Biochemist: The target is a bacterial peptidase A2 domain-containing protein, with this sequence: MGRIKQNIEIRNKKYWALFDTGARNTYITQNLSAELPTSEFRVTNPISLGGKTHTIKKVCLLDCKIKGLNVNTNAFVLDEIGNDEDGKKIDVLIGALLMQQWGIIPIPEKEDIDMSHYPKEFVEF

The starting design is a 94-residue minibinder: HLSKEERIRRLIEYVRKMFGLSDEDVAELNKLAEEAVNSEEGLEKLLARIKELMKKAASGGNRKARMAYENFAFLTEVGHPEAVLKLFVDTFAQ

The predicted pose of the binder on its target:
């Protein structure tokens, strides 16, 4: 199964996102966070992501568009997330909690996401 | 740059509209806002009360309100109160 990657829109700019059901939380890079409001943690704890240990010192409210639909979540800030299989830098790692909360269903065999369960009360007219 | 007082005002208005707070709840929050402008303890108290009101109102099927509550509740547990205020307002309650 291929990895699910798509551009998402944050403040009218496109960023490369990996949709990863193996990660509970959503993460962004330090470079992306510089354009967004962030908050320092009161207590900093290491986390493991992709076999590496990271110390998370910042949190961000990420407000974005996925396939043109508004989505928001808490996101942790990392220095780097890594590259995709083509060497393209990943700016955002979309975790399982966000996907469950927003009705986003990954379709690994198509390397795509299904937005048909997106909550209708958030659709703009 | 918004002042702390203006951010508090915008937060209360956002929560009032998003969660449909009663006039009594808004009056309570405005009273707490007076202390919140002047101290970190007052701000923690205001944010805690807002979280309680959000939680009560977010029960049921309104996913937009539930997501806002979950985001706010998480931030209040991990962030500095003044940073939480700034982050939430600058992201959603402009």
């Amino acid at each position: 199964m291929g990895r699910i990657k798509q551009n998402i829109e944050i403040r009218n700019k496109k960023y490369w996102a990996l949709f990863d059901t193996g990660a509970r939380n959503t993460y962004i890079t330090q470079n992306l966070s510089a354009e967004l409001p962030t908050s320092e943690f009161r207590v900093t704890n290491p986390i493991s992501l992709g076999g590496k240990t990271h110390t998370i010192k910042k949190v961000c409210l990420l407000d974005c568009k996925i396939k043109g639909l508004n989505v928001n979540t808490n996101a942790f800030v990392l220095d780097e997330i890594g590259n995709d299989e083509d060497g393209k830098k990943i700016d955002v790692l979309i975790g399982a909690l966000l996907m469950q909360q927003w009705g986003i269903i990954p379709i690994p065999e198509k390397e795509d996401i299904d937005m048909s369960h997106y909550p209708k009360e958030f659709v703009e007219f | 740059h918004l002042s702390k007082e203006e951010r508090i005002r915008r937060l209360i208005e956002y929560v009032r509209k998003m969660f449909g707070l009663s006039d009594e709840d808004v009056a309570e929050l405005n009273k707490l806002a007076e202390e919140a402008v002047n101290s970190e303890e007052g701000l923690e108290k205001l944010l805690a009360r807002i979280k309680e009101l959000m939680k009560k109102a977010a029960s049921g099927g309104n996913r937009k309100a539930r997501m806002a509550y979950e985001n706010f509740a998480f931030l209040t547990e991990v962030g500095h109160p003044e940073a939480v205020l700034k982050l939430f307002v600058d992201t959603f309650a402009q």

Where do they meet?

Structural biologist: Binder helices 4 and 5 cover target strands bearing Val59, Leu61 and Asn74. The turn between those helices meets the target's Pro37 to Arg42 loop, while helix 4 also reaches target Gln101, Trp102 and Phe122. These structures, and the binding verdicts drawn from them, are computed rather than measured.

Biochemist: Should the first trial, G79Y, be considered a predicted gain of binding?

Structural biologist: No, it is predicted to lose binding. Binder Gly79 sits in that turn, its backbone hydrogen-bonding to target Arg42. With tyrosine, the binder cannot be placed reliably. The turn may need glycine's small size or backbone flexibility.

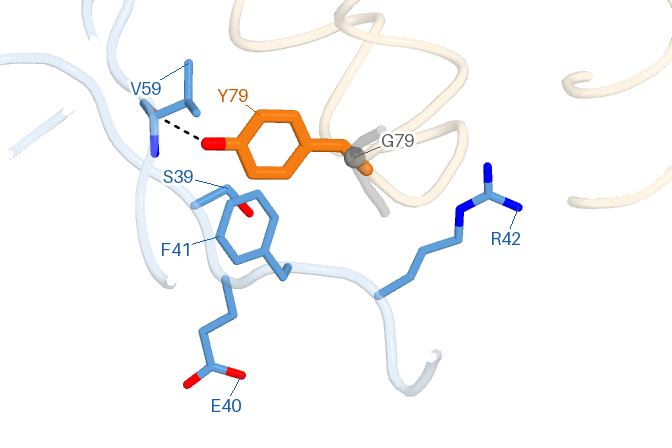
G79Y near target Phe41 and Arg42, with the old side chain gray, the new one orange and target residues blue. These views use one predicted model apiece and draw its polar contacts as dashes; some don't hold up in repeat predictions, and the text doesn't count them.

Biochemist: True or false: compared with the start, A83D changes predicted binding very little.

Structural biologist: False; predicted binding improves, making this the current lead. On helix 5, alanine and aspartate both rest against target Ser39. A carboxylate may suit that polar neighbor better, though the contact itself is unchanged.

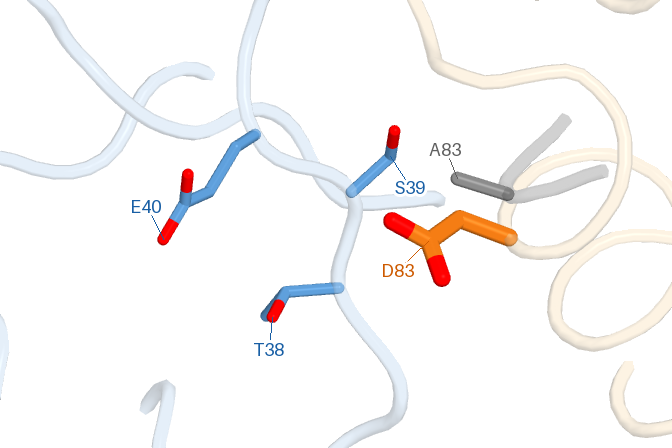
A83D beside target Thr38, Ser39 and Glu40.

Biochemist: What is your best estimate: does K64R strengthen, weaken or preserve binding?

Structural biologist: Preserves it, by this estimate. On helix 4, arginine keeps lysine's hydrogen bond to the target's Glu121 backbone and its contact with Phe122. Neutral swaps aren't carried forward, so lysine stays.

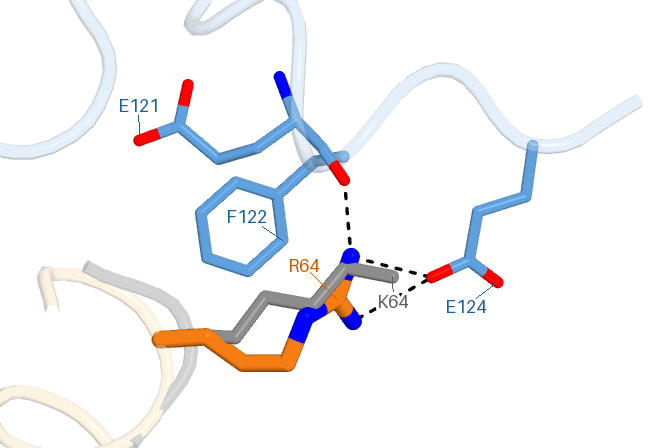
K64R near target Glu121 and Phe122.

Biochemist: Does K64T improve predicted binding?

Structural biologist: No, it makes predicted binding worse. Threonine still touches target Phe122 but loses the Glu121 backbone bond, and binder Arg63 loses its salt bridge to target Glu121 and its Phe122 contact. Threonine may be too short to support this particular arrangement.

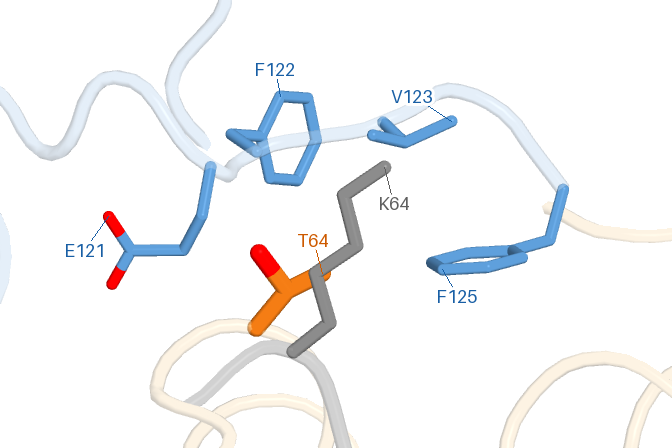
K64T near target Glu121, Phe122 and Val123.

Biochemist: Should E44D, E70W and D90E together count as a predicted gain?

Structural biologist: No, the predicted effect is neutral. Binder Asp44, on helix 3, keeps the salt bridge with target Arg42, and Glu90 only grazes target Pro37, as aspartate does. Binder Trp70 makes fuller contact with target Gln101, without net benefit to the set.

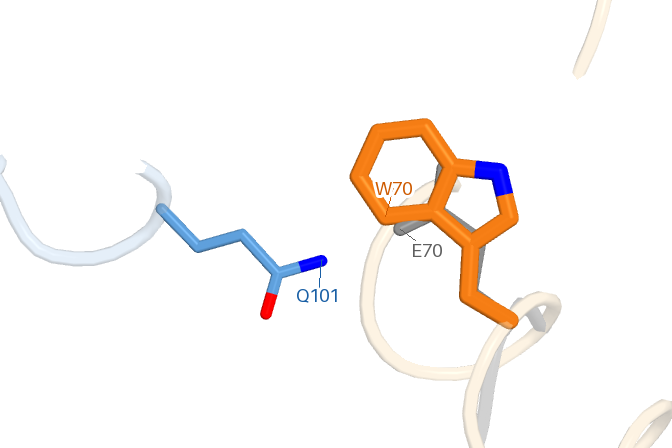
E70W beside target Gln101.

Biochemist: True or false: against the current lead, combining E77S, G79H and T91N changes predicted binding very little.

Structural biologist: False; predicted binding deteriorates sharply, and no dependable pose emerges. In the lead, binder Glu77 brushes target Arg42, Gly79 bonds to it, and Thr91 rests on target Leu61 and Asp63. Losing the glycine is a plausible cause, given G79Y, but this trial doesn't isolate it.

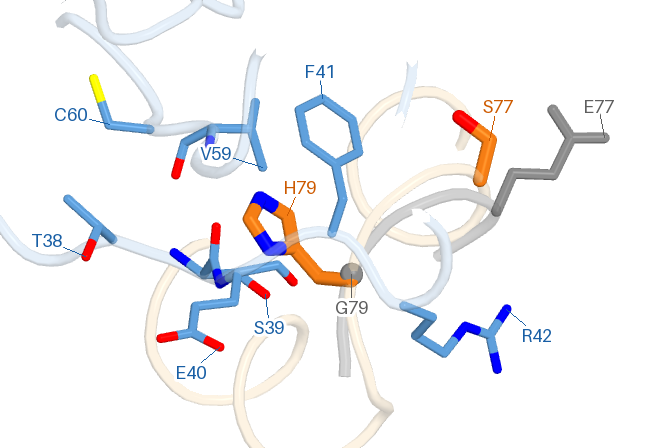
G79H and E77S laid onto the earlier design's pose, near target Phe41 and Arg42.

Biochemist: Would you estimate that M67I, N71T and V78S together strengthen, weaken or preserve binding?

Structural biologist: They weaken it, by this estimate, and the pose shifts. All three lie on helix 4. Binder residue 67 moves from target Trp102 and Phe122 to Gln100 and Gln101. Binder Thr71 loses asparagine's hold on target Leu61, Asn72 and Asn74. Binder Ser78 gives up valine's packing against target Phe41 and backbone pairing with Arg42, pairing with target Thr44 instead.

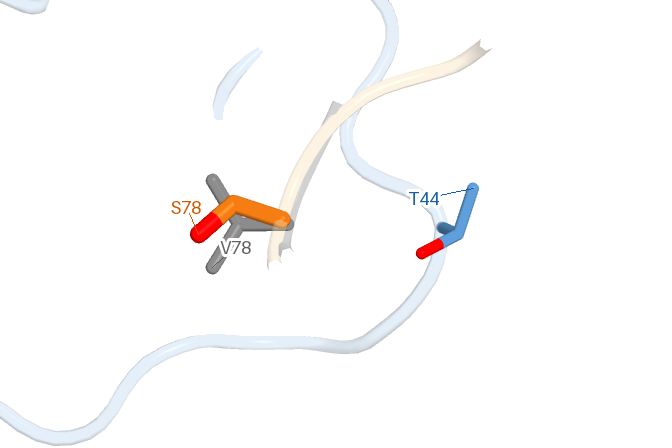
V78S near target Thr44, with the old binder laid onto the new pose.

Biochemist: Does M67I alone improve modelled binding?

Structural biologist: Yes, modelled binding improves, and it joins A83D in the current lead. Isoleucine keeps contact with target Trp102 and exchanges Phe122 for Gln101. Binder Arg63 trades its salt bridge for hydrogen bonds to the target backbone at Gln100 and Gln101. The compact side chain may seat the helix better, and the previous loss probably involves N71T, V78S or both.

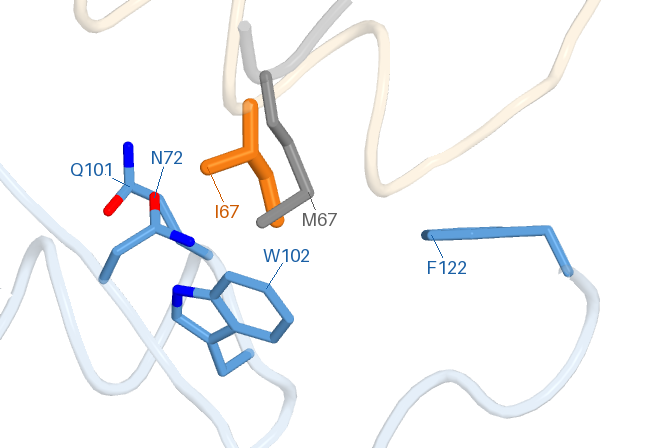
M67I among target Gln101, Trp102 and Phe122.

Biochemist: Should K64I be considered a gain-of-binding variant in the predictions?

Structural biologist: No, predicted binding holds level. In this lead, binder Lys64 leans on target Trp102. Isoleucine does too, and adds target Glu121 and Val123 to no evident advantage.

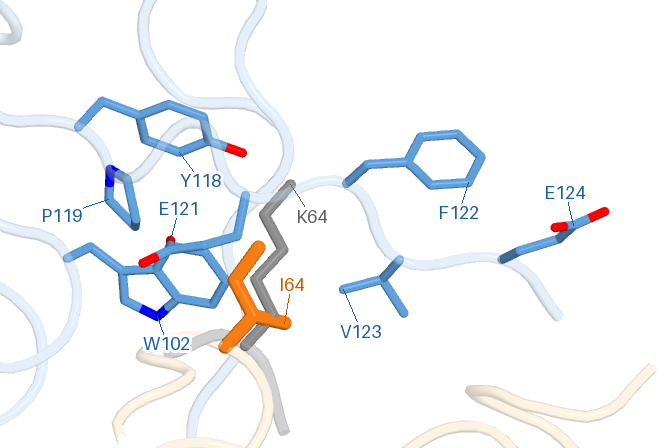
K64I near target Trp102, Glu121 and Val123.

Biochemist: True or false: H80A leaves computed binding much as it is.

Structural biologist: False; computed binding deteriorates greatly. Binder His80, in the turn, lies against target Arg42, which alanine scarcely reaches. Farther away, binder Asn71 loses a hydrogen bond to target Gln101. Histidine may brace the turn and so help position helix 4.

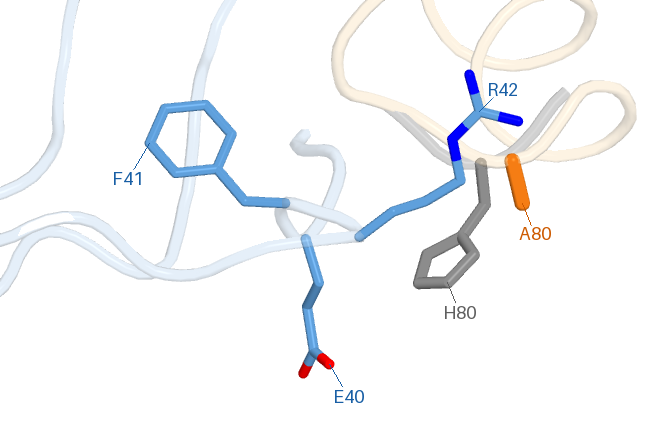
H80A beside target Glu40, Phe41 and Arg42.

Biochemist: What is your estimate for L75S: stronger, weaker or preserved binding?

Structural biologist: Weaker, by this estimate. Leu75, on binder helix 4, covers target Val59, Leu61 and Asn74. Serine offers only a hydrogen bond to Asn74, while binder Asn71 loses contacts with target Leu61 and Asn74. The new bond apparently cannot replace the hydrophobic cover.

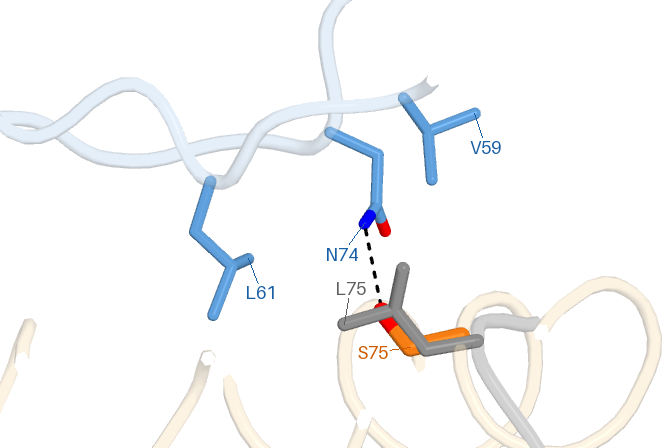
L75S facing target Val59, Leu61 and Asn74.

Biochemist: Do K64L, G79N and L87K together improve predicted binding?

Structural biologist: No, they make it far worse in the prediction, leaving the binder's placement uncertain. In the lead, these positions meet target Trp102, Arg42 and the Pro37 to Ser39 stretch, respectively. Replacing the turn's glycine or putting a charge at binder position 87 could each be costly, but their effects are entangled.

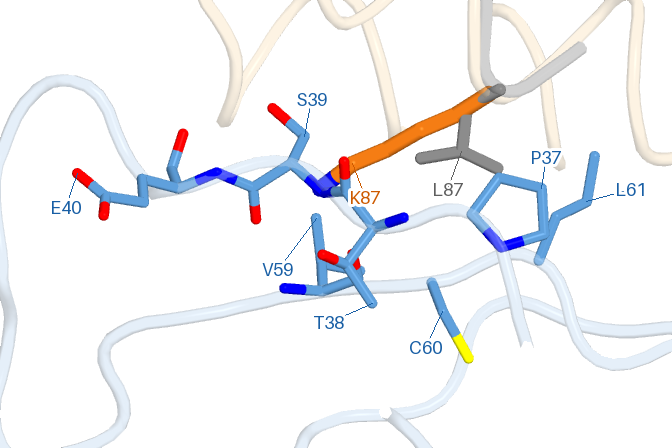
L87K laid onto the earlier design's pose, near target Pro37, Thr38 and Ser39.

Biochemist: Should M18W count as a predicted gain?

Structural biologist: No, it is predicted to be neutral. Met18, on binder helix 1, has no consistent partner on the target. Tryptophan reaches target Phe125, but this outlying contact seems to add little.

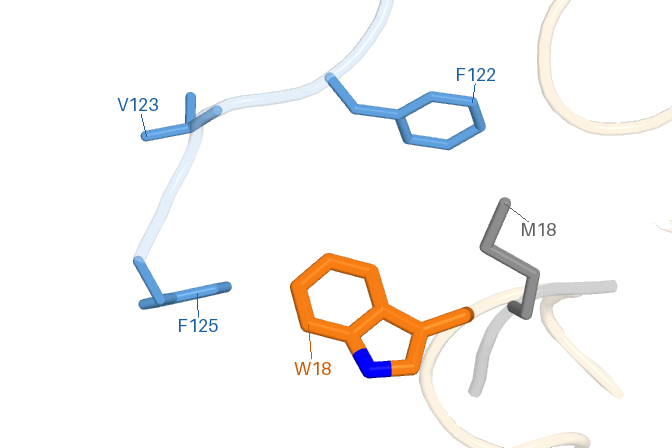
M18W near target Phe122, Val123 and Phe125.

Biochemist: True or false: I67F makes little difference to modelled binding.

Structural biologist: False; modelled binding deteriorates. Phenylalanine keeps target Gln101 and Trp102 and adds Phe122, while binder Arg63 drops its backbone bonds and returns to the salt bridge with target Glu121. That resembles the methionine arrangement, suggesting that longer side chains at 67 seat the helix less well.

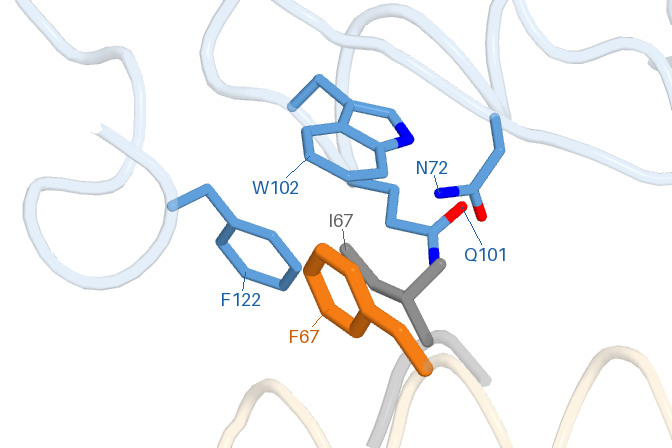
I67F among target Gln101, Trp102 and Phe122.

Biochemist: Would you expect K64E, D83Q and L87T together to strengthen, weaken or preserve binding?

Structural biologist: Weaken it, by this estimate. Binder Glu64 retains little of lysine's contact with target Trp102. Binder Gln83 and Thr87 still engage the target loop around Ser39, even adding hydrogen bonds, but binder Asn71 loses its bond to target Gln101. No single swap can take the blame.

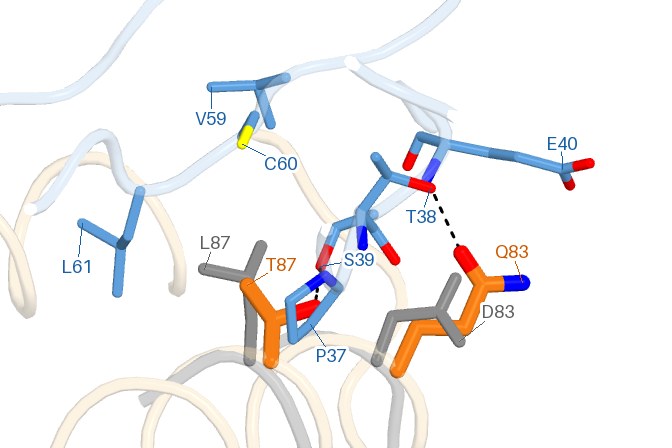
L87T and D83Q along target Pro37, Thr38, Ser39 and Glu40.

Biochemist: Does K64Q improve predicted binding?

Structural biologist: No, the prediction is roughly neutral. Glutamine rests on target Trp102 as lysine does. Together with K64I, this suggests that the current lead doesn't need a positive charge there.

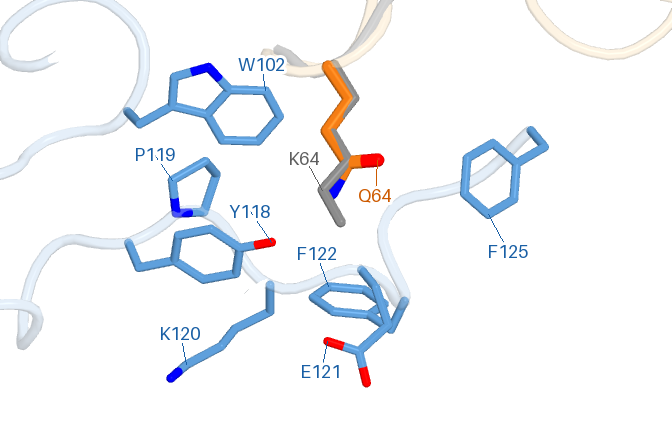
K64Q near target Trp102, Tyr118 and Glu121.

Biochemist: Should T76W with D90E and T91V be considered a predicted gain?

Structural biologist: No, predicted binding is about the same. Glancing contacts become firmer: binder Trp76 bonds through its backbone to target Arg42, and binder Glu90 forms a salt bridge with target Arg11. Binder Val91 keeps threonine's contacts with target Leu61 and Asp63. The contacts don't explain the lack of benefit.

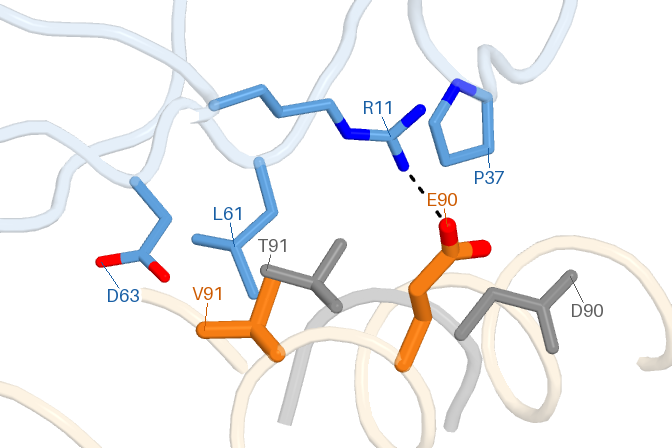
T91V and D90E near target Arg11, Pro37, Leu61 and Asp63.

Biochemist: True or false: R63I, K64R and F92A together change predicted binding very little.

Structural biologist: False; predicted binding improves, and all three enter the current lead. Binder Arg64 keeps target Trp102, adds Glu121, and hydrogen-bonds to Tyr118 and the Pro119 backbone. Binder Ile63 stays against target Pro119 without arginine's hydrogen bonds. On helix 5, Ala92 only skims target Leu61, where phenylalanine contacts both Leu61 and Asn72. Arg64's bonds may outweigh these losses, but K64R alone is neutral in an earlier lead, so the credit belongs to the set.

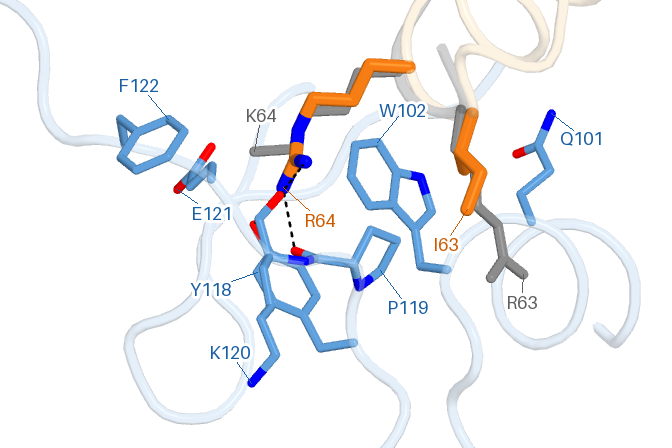
K64R and R63I near target Trp102, Tyr118, Pro119 and Glu121.

Biochemist: By your best estimate, does N71M strengthen, weaken or preserve binding?

Structural biologist: Weakens it severely, by this estimate. Binder Asn71 nestles against target Leu61, Thr73 and Asn74 and hydrogen-bonds to Asn72 and Gln101. Methionine yields no trustworthy pose, probably because its longer, nonpolar side chain cannot supply those bonds.

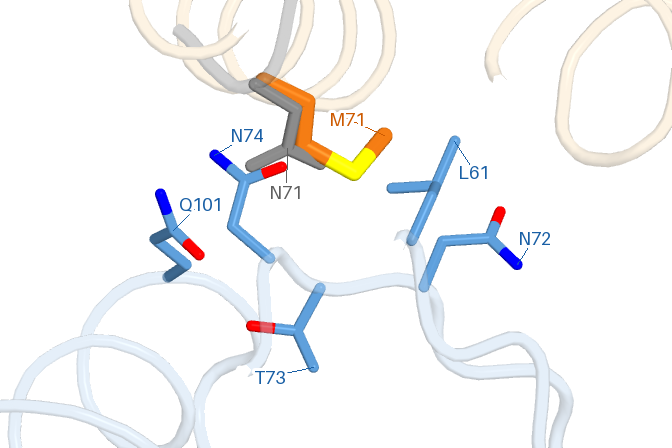
N71M near target Leu61, Asn72, Asn74 and Gln101.

Biochemist: Which design comes out best overall?

Structural biologist: The one carrying R63I, K64R, M67I, A83D and F92A. Its interface is confidently modelled, and it is predicted to bind far better than the start. Its sequence is: HLSKEERIRRLIEYVRKMFGLSDEDVAELNKLAEEAVNSEEGLEKLLARIKELMKKAASGGNIRARIAYENFAFLTEVGHPEDVLKLFVDTAAQ

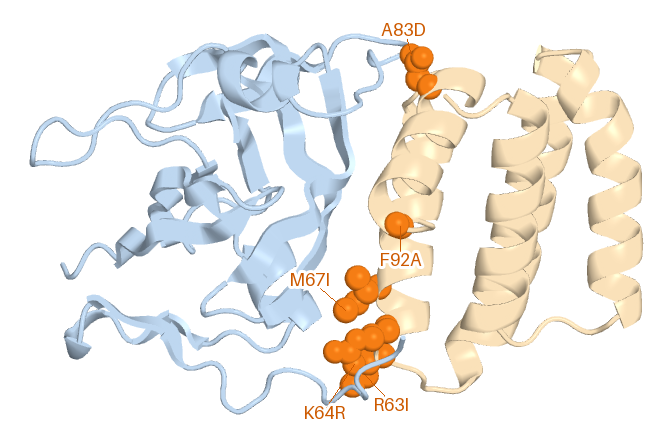
The final complex, with the target pale blue, the binder pale orange and side chains that differ from the start as orange spheres.

Biochemist: So what does this target want from a binder?

Structural biologist: On helix 4, the predictions favor a polar anchor between hydrophobic neighbors: Asn71 bonding to target Asn72 and Gln101, Leu75 covering target Val59, and compact Ile67 against target Gln101 and Trp102. Binder position 64 accepts several side chains, with arginine favored in the company of Ile63 and Ala92.

At the turn, they favor Gly79 and His80 against target Arg42, which binder Glu44 and the Val78 backbone also hold. On helix 5, they favor Asp83 beside target Ser39, and the best design keeps hydrophobic Leu87 on the target loop and Phe88 on target Leu61.

They disfavor replacing the turn's glycine, trimming His80 to alanine, or placing methionine at 71, serine at 75, phenylalanine at 67 or threonine at 64. Extra contacts at the rim, such as those from binder positions 18 and 90, bring little predicted benefit.